The target is a bacterial YCII-related domain-containing protein.

Target sequence: MFVISITYTKSASEIDALLTAHKQFLNEQYADGVFLMSGRKVPRSGGIIIADATDRAEVEAIIETDPFYIGGVAEYEITEFVPSMTAEALSVFRHISDRN

Starting nanobody, numbered sequentially along the chain: EVQLLESGGGLVQPGGSLRLSCAASGFTMSNYYMSWVRQAPGKGPEWVSGIIMKTGTSYYAASVKGRFTISRDNSKNTLYLQMNSLRAEDTAVYYCARRSSKSLSFGGYPRGQGTLVTVSS

The two are predicted to dock like this:
Amino acid sequence: MFVISITYTKSASEIDALLTAHKQFLNEQYADGVFLMSGRKVPRSGGIIIADATDRAEVEAIIETDPFYIGGVAEYEITEFVPSMTAEALSVFRHISDRN
Amino acid sequence: EVQLLESGGGLVQPGGSLRLSCAASGFTMSNYYMSWVRQAPGKGPEWVSGIIMKTGTSYYAASVKGRFTISRDNSKNTLYLQMNSLRAEDTAVYYCARRSSKSLSFGGYPRGQGTLVTVSS
């Protein structure tokens, strides 16, 4: 699984101009189960996306279609992690690698 | 039962083309994000391309962008990969895979037996 950290590099007005298109991009990834959740950073300096993808190349390819990426208004950091422990409500994402 | 069947692999010379097909049964592909993943001998799995079956929105790994085209026919419950300008490094077993977070959490996502593509002069 992946944590995508978005950091804004342009003004709030430049971000807001792309926000509707960015939300539509997010909704497409939710509908397909690639993105699981996202939200704004506090304070508002960017956002976080949690993604379930095959590898980093898939995450990079999807990010390249983000209006924030295309518009050059943000930087992206991608961290991969293995969800070996979860709350019960998220147990469908838990990786039990020693059982296989 | 969910089943995926890849076909269309074979031996081809560098610069050649192949078209892979993936037929699905036991589920409706149009409700899913579908992908092609390849595994070369002695290597780990590598994501190649993905498609939102409902909209046709498509994604490509940098290594295949401009050479490969993912497509679908929802009426036939079938996924395709058109591979052009094939190179030796494209030699692999190619799998189609259904993306589902539930499937990944329980030991991976549904995939077929794969189809072998060999690019050799």

Every structure and binding outcome here is a computed prediction, not a measurement.

Q: What happens with serine in place of Thr55, in the binder's CDR2 loop?

A: The edit is predicted to boost binding. Neither side chain keeps a steady hold on the target, so the local contacts don't explain the gain, although binder Arg99 newly rests against target Val34. This variant becomes the template, the best design so far and the base for further edits.

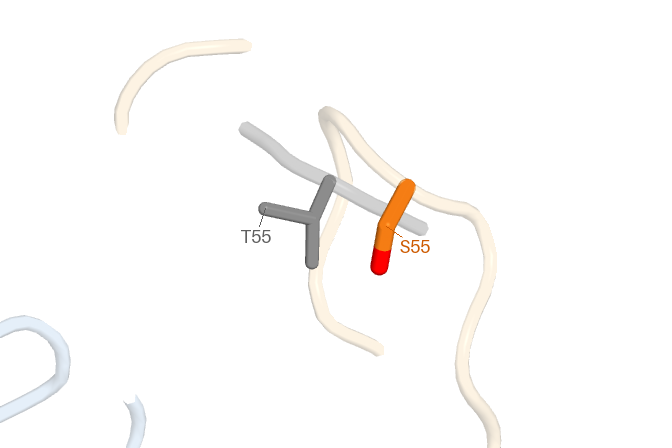
Serine in place of Thr55, with the old side chain gray and the new one orange; target residues, blue in close-ups, are too distant to appear here. The close-ups each come from a single predicted structure, whose polar contacts are dashed; the discussion ignores those that don't recur across predictions.

Q: What about valine in place of Tyr33 in CDR1, together with methionine in place of Leu104 in CDR3?

A: This variant is predicted to bind far worse, and it cannot be placed reliably on the target. In the template, Tyr33 lies against target Asp32, Val34 and Glu58 and hydrogen-bonds to that glutamate, while Leu104 meets target Phe93. Valine has neither tyrosine's reach nor its hydroxyl, a plausible cause, but the two edits are not separated.

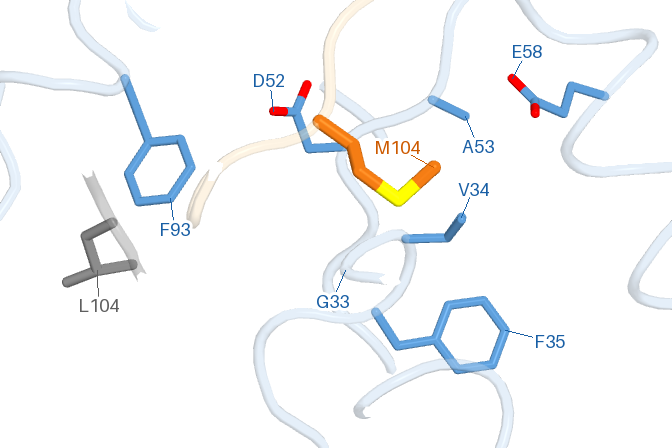
Methionine in place of Leu104, overlaid on the earlier design's pose, with target residues including Val34, Glu58 and Phe93.

Q: How does alanine in place of Ser100 in CDR3 fare?

A: The predicted effect is negative, so serine stays. Ser100 only grazes target Asp32 and Gly33, and alanine grazes Asp32 alone. Such faint contacts explain little, though the lost hydroxyl may help shape the loop.

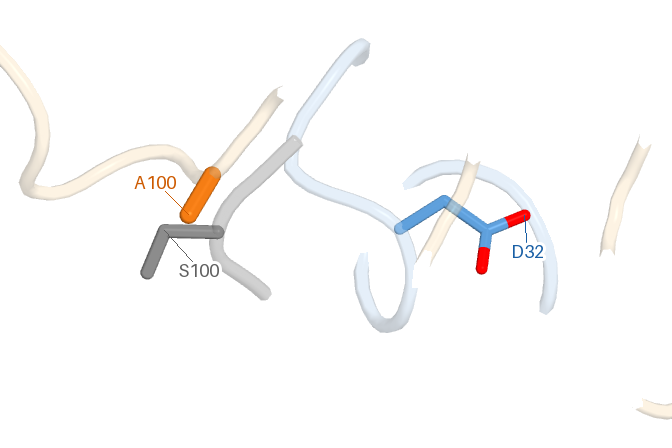
Alanine in place of Ser100, beside target Asp32.

Q: And arginine in place of Ser101, next along the loop?

A: Predicted binding stays about the same, and the template is unchanged. Serine brushes the target from Tyr30 to Gly33, whereas arginine finds no lasting partner. A positive charge might seem suited to this acidic surface, but no salt bridge forms.

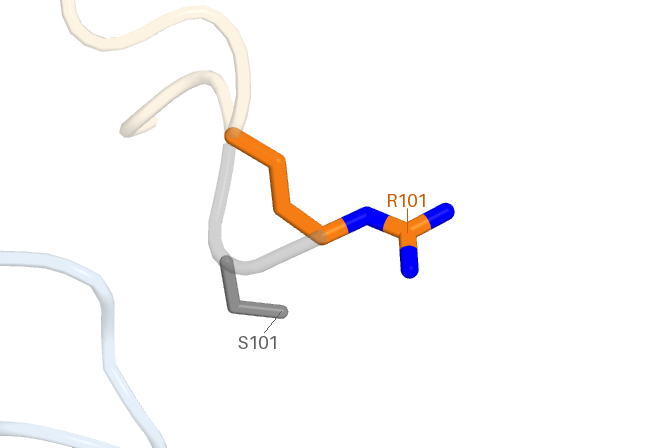
Arginine in place of Ser101, with the old binder overlaid on the new pose and no target residue near enough to draw.

Q: What comes of glycine in place of Lys102 and proline in place of Leu104, both in CDR3?

A: The pair is predicted to boost binding greatly, and both edits enter the template. Lys102 has no stable contact, while glycine lightly touches target Val92. Proline keeps leucine's contact with target Phe93 and adds Val92.

Nearby, binder Ser101 gains a hydrogen bond to the backbone of target Tyr30, and binder Ser105 bonds to target Asp52 through both backbone and side chain. Binder Arg99 leaves target Val34. Glycine permits unusual backbone angles and proline restricts them, so together they may settle the loop into a better fit, though neither can take the credit alone.

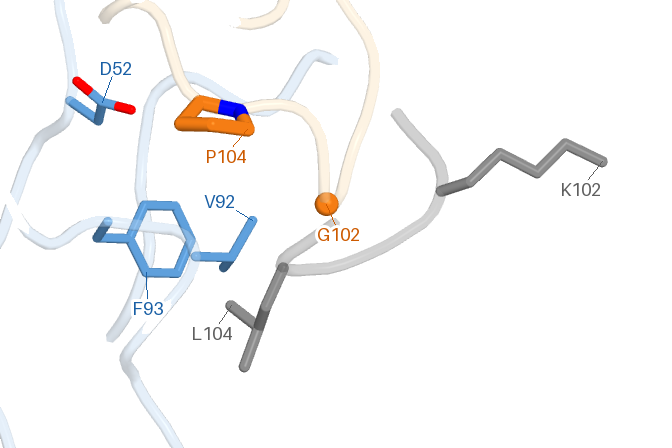
Proline in place of Leu104 and glycine in place of Lys102, with the old binder overlaid on the new pose, near target Asp52, Val92 and Phe93.

Q: What does phenylalanine in place of Arg99 in CDR3 do?

A: It is predicted to be very harmful, leaving no trustworthy binding pose. The template's arginine hydrogen-bonds to the backbones of target Gly33 and Asp52 and forms a salt bridge with that aspartate. A nonpolar ring can do none of this, which probably accounts for the loss.

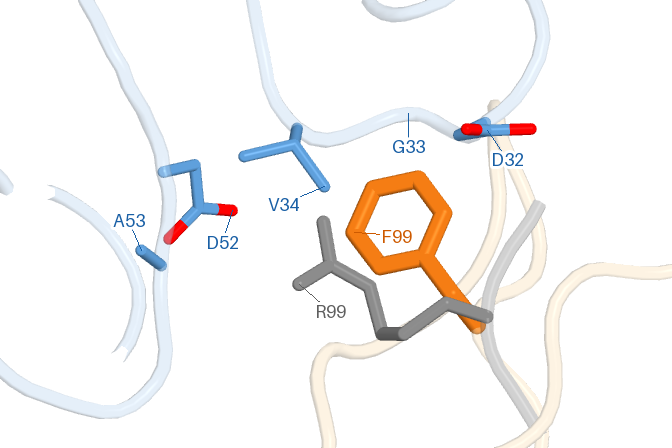
Phenylalanine in place of Arg99, overlaid on the earlier design's pose, with target Asp32, Gly33, Val34, Asp52 and Ala53.

Q: How about isoleucine in place of Tyr33 in CDR1?

A: This edit is predicted to diminish binding sharply, and no reliable pose emerges. Isoleucine is hydrophobic, but it lacks the ring that lies against target Asp32 and Val34 and the hydroxyl that bonds to target Glu58. Replacing this tyrosine is enough for a large loss, which suggests that valine here also hurts the earlier pair.

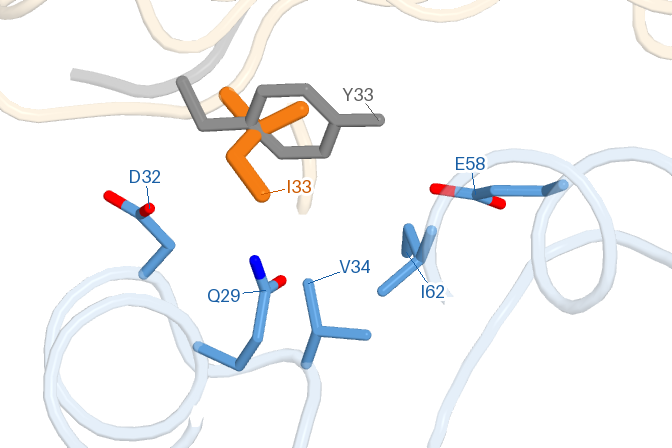
Isoleucine in place of Tyr33, with target Gln29, Asp32, Val34, Glu58 and Ile62.

Q: What follows from serine in place of Ile52 in CDR2?

A: The variant is predicted to bind better and becomes the template. Isoleucine presses a hydrocarbon side chain against target Glu28 and Asp32, whereas serine hydrogen-bonds to both. Its neighbour, binder Met53, now settles against target Ala31 and Asp32 and makes a backbone hydrogen bond to the latter.

A small hydroxyl group seems to suit these acids while letting the loop approach. That apparently outweighs two lost contacts, binder Val37 with target Thr54 and binder Ser101 with target Tyr30.

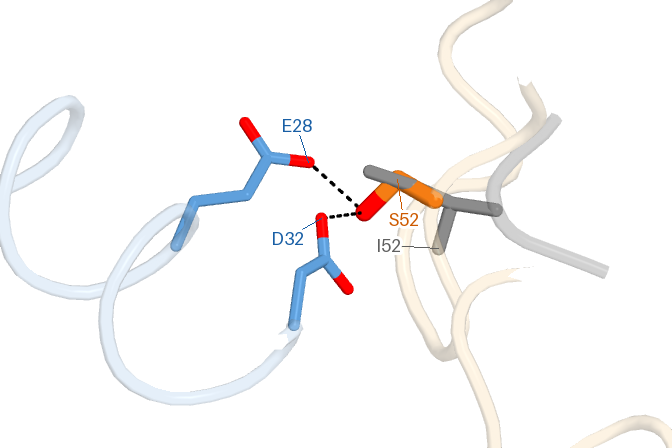
Serine in place of Ile52, with target Glu28 and Asp32.

Q: What is the effect of serine in place of Met53, also in CDR2?

A: It is predicted to be harmless but no gain, so methionine stays. Serine keeps the backbone bond to target Asp32 and trades methionine's packing for another hydrogen bond to that residue. Elsewhere, binder Val37 regains target Thr54, the backbone of binder Ser55 bonds to target Glu28, and binder Phe106 loses target His95. The changes appear to balance.

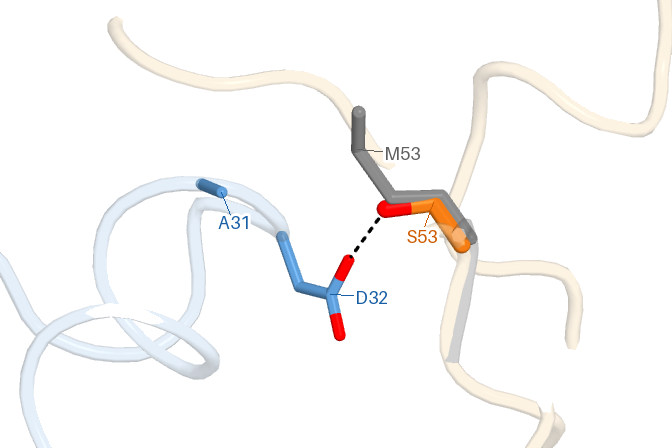
Serine in place of Met53, with target Ala31 and Asp32.

Q: What happens with phenylalanine in place of Tyr109 in CDR3?

A: The predicted effect is neutral, and the template stands. Either ring only skims target Thr54, so the hydroxyl seems to have little to do at the interface. Binder Met53 loses its packing against target Asp32, and binder Ser105 its bond to the backbone of target Ala53, at no evident cost.

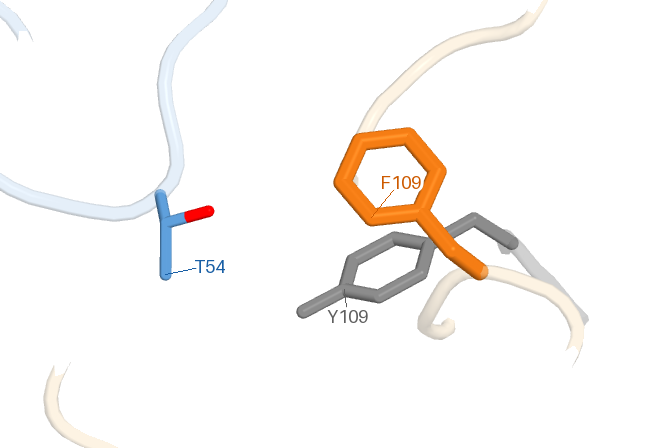
Phenylalanine in place of Tyr109, beside target Thr54.

Q: How does aspartate in place of Asn31 in CDR1 fare alongside serine in place of Met53?

A: The variant is predicted to bind about as well as the template, and neither edit is kept. Binder position 31 has no persistent contact with either side chain. Ser53 again bonds to target Asp32 through backbone and side chain, with the same outcome as on its own.

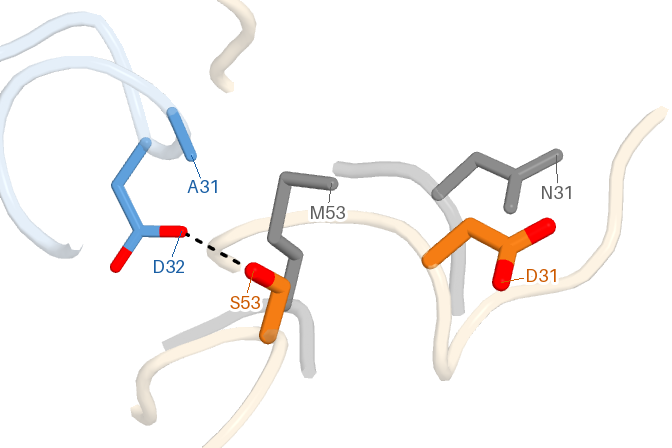
Serine in place of Met53 and aspartate in place of Asn31, with target Ala31 and Asp32.

Q: What about glutamine in place of Phe106 in CDR3?

A: Predicted binding hardly moves, so phenylalanine remains. Its ring rests on target His95, while glutamine only brushes His95 and Ile96. Binder Met53 also loses target Ala31, and binder Ser105 loses backbone-mediated bonds with target Asp52 and Ala53. The aromatic contact looks dispensable.

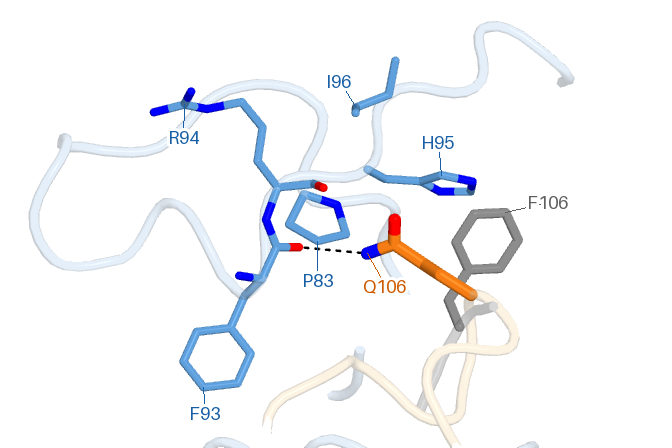
Glutamine in place of Phe106, with target Pro83, Phe93, Arg94, His95 and Ile96.

Q: What comes of asparagine in place of Tyr33 in CDR1, plus phenylalanine in place of Tyr59 in CDR2?

A: The predicted effect is strongly negative. Asparagine still touches target Asp32 but loses Val34 and Glu58. Phenylalanine preserves Tyr59's packing against target Ala61, Ile62 and Thr65, but lacks the hydroxyl that bonds to target Gln29.

Binder Trp47, in the framework, also loses its hydrogen bond to target Glu58, and binder Met53 loses its packing. Depriving that glutamate of two partners may be costly, though each edit's share is unknown.

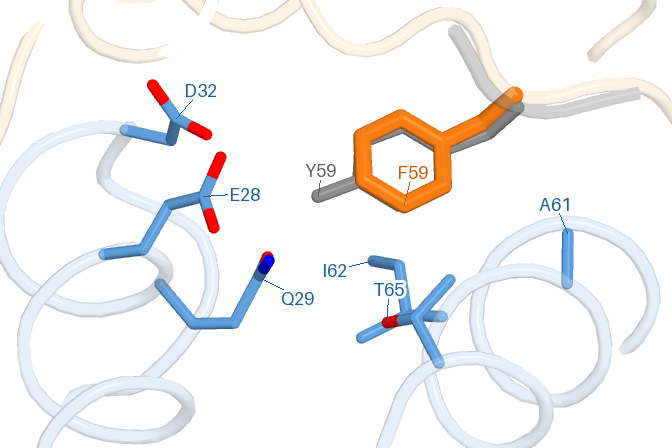
Phenylalanine in place of Tyr59, with target residues including Gln29, Ala61, Ile62 and Thr65.

Q: And glutamate in place of Tyr33, with tryptophan in place of Tyr59?

A: This pair is also predicted to bind far worse. Binder Glu33 keeps contact with target Asp32 but brings a negative charge close to target Glu58, where repulsion is likely. Tryptophan lies against target Gln29, Ala61 and Ile62, without the hydrogen bond to Gln29 or the contact with Thr65.

Binder Trp47 and Ser52 lose their bonds to target Glu58 and Glu28 respectively, and binder Pro104 leaves target Val92. The result fits the other Tyr33 replacements, but tryptophan may contribute.

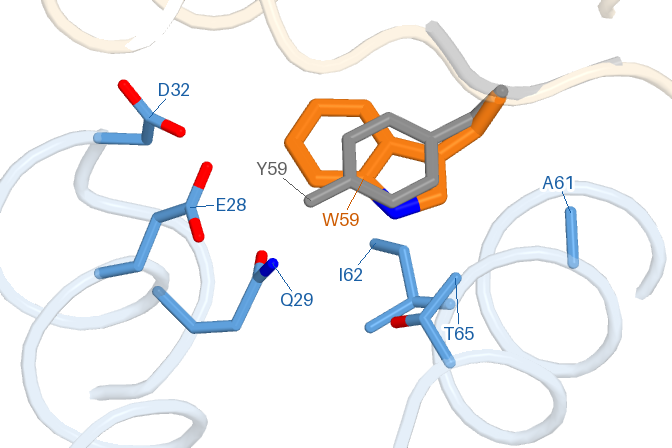
Tryptophan in place of Tyr59, with target residues including Gln29, Ala61, Ile62 and Thr65.

Q: What does histidine in place of Ser52 in CDR2 do?

A: It is predicted to diminish binding greatly, so serine stays. Histidine touches and hydrogen-bonds to target Asp32 but gives up the bond to target Glu28. Binder Met53 loses both its packing and its backbone bond, contacts that are also absent with isoleucine at position 52. Polarity alone seems insufficient, and the side chain probably has to be small too.

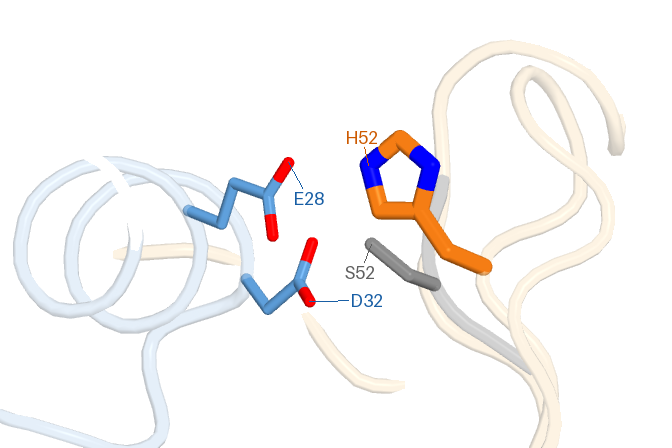
Histidine in place of Ser52, with target Glu28 and Asp32.

Q: How about valine in place of Met53?

A: The edit is predicted to be harmless, with no gain to carry forward. Like methionine, valine sits against target Ala31 and Asp32 and keeps the backbone bond to Asp32. Serine keeps that bond too, so the main chain may matter more here than the side chain.

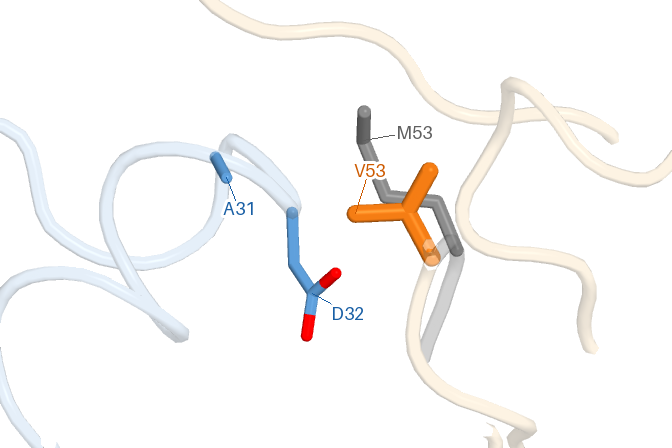
Valine in place of Met53, with target Ala31 and Asp32.

Q: What happens with isoleucine in place of Ser52 in CDR2 and asparagine in place of Ser105 in CDR3?

A: Together they are predicted to be very harmful. Isoleucine touches target Glu28 and Asp32 without serine's hydrogen bonds, and binder Met53 again loses its hold on target Ala31 and Asp32. Asparagine retains the backbone-mediated bonds with target Asp52 and Ala53, but not serine's side-chain bond to Asp52. Undoing the earlier gain at binder position 52 probably explains part of the drop, and asparagine may add to it.

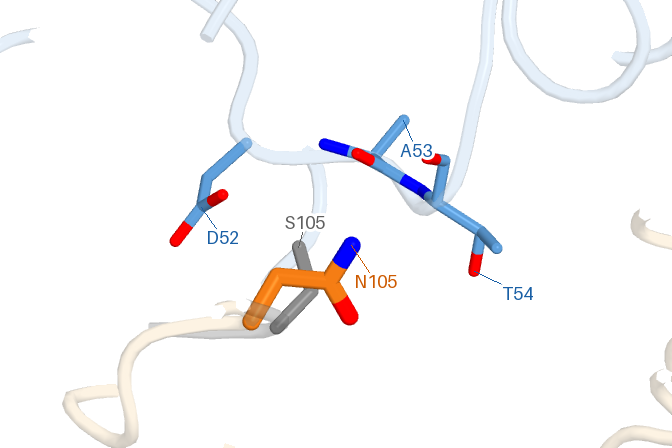
Asparagine in place of Ser105, with target Asp52, Ala53 and Thr54.

Q: What follows from histidine in place of Arg99 and arginine in place of Pro104, both in CDR3?

A: The predicted effect is about neutral, and the template is retained. In the current template, Arg99 lies against target Gly33 and Asp52 and bonds to the latter's backbone. Histidine instead bonds to the backbone of target Gly33 and touches Gly33 and Val34. Arg104 trades proline's contacts with target Val92 and Phe93 for packing against target Arg94 and a bond to its backbone.

Binder Ser105 loses its bonds to target Asp52, and binder Phe106 leaves target His95. Histidine's ability to hydrogen-bond may be why it is tolerated where phenylalanine is not, although the two edits could offset each other.

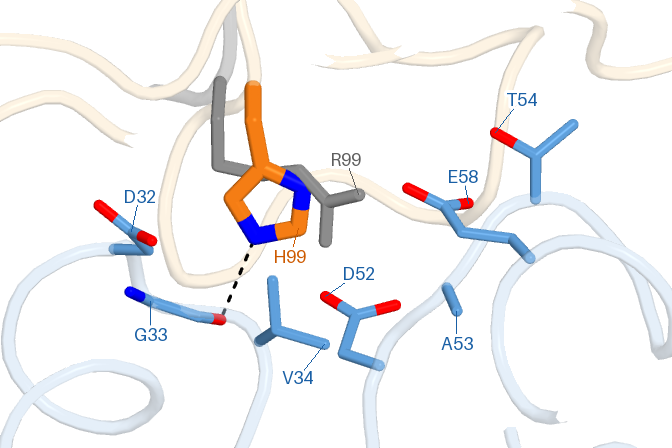
Histidine in place of Arg99, with target residues including Gly33, Val34 and Asp52.

Q: How does leucine in place of Pro104 fare?

A: It is predicted to bind about equally well, so proline stays. Leucine merely grazes target Val92, where proline sits against both Val92 and Phe93. Binder Ser105 loses two hydrogen bonds, and binder Phe106 loses target His95. Since this reversal makes so little difference, the earlier paired gain may owe more to Gly102, though the template has since changed at position 52.

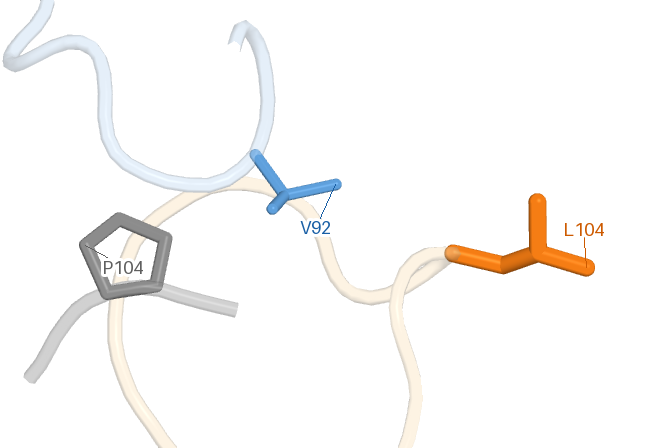
Leucine in place of Pro104, with the old binder overlaid on the new pose, beside target Val92.

The best design overall carries serine in place of Ile52, serine in place of Thr55, glycine in place of Lys102 and proline in place of Leu104. It is predicted to bind far better than the starting nanobody, with a confidently modelled interface.

Final sequence: EVQLLESGGGLVQPGGSLRLSCAASGFTMSNYYMSWVRQAPGKGPEWVSGISMKSGTSYYAASVKGRFTISRDNSKNTLYLQMNSLRAEDTAVYYCARRSSGSPSFGGYPRGQGTLVTVSS

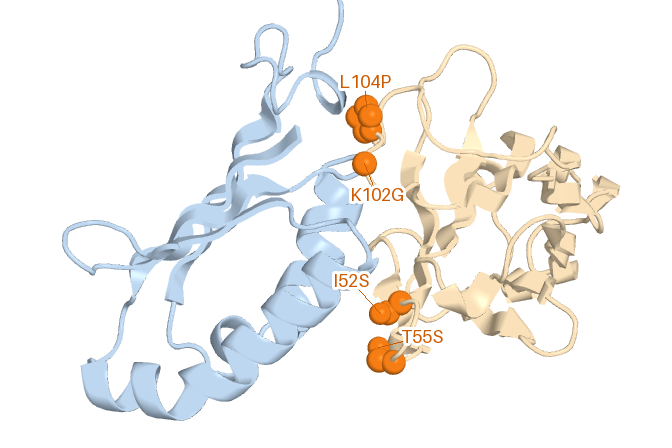
The whole final complex, with the target pale blue, the binder pale orange and the side chains that differ from the start as orange spheres.

On this largely acidic site, the predictions favor well-placed hydrogen-bond donors of suitable size. Three binder positions stand out. Position 33 favors tyrosine, lying across target Asp32 and Val34 and bonding to Glu58. Position 52 favors a small polar serine that bridges target Glu28 and Asp32. Position 99 favors a side chain that can bond to the target's backbone, either arginine or possibly histidine.

In CDR3, the predictions also favor keeping Ser100 and the pairing of Gly102 with Pro104, although the proline is replaceable. Binder Ser105 bonds to target Asp52, binder Tyr59 to target Gln29 and, in the final model, binder Ser55 to target Glu28, but the worth of each bond is not isolated. The framework adds Trp47 against target Thr54, Ala57, Glu58 and Ala61, and Lys65 in a salt bridge with target Glu64, neither tested by an edit. Binder positions 31, 53, 101, 106 and 109 tolerate the substitutions tried.

The predictions argue against replacing the binder's Tyr33, crowding position 52 with a larger side chain, or putting a nonpolar ring at position 99.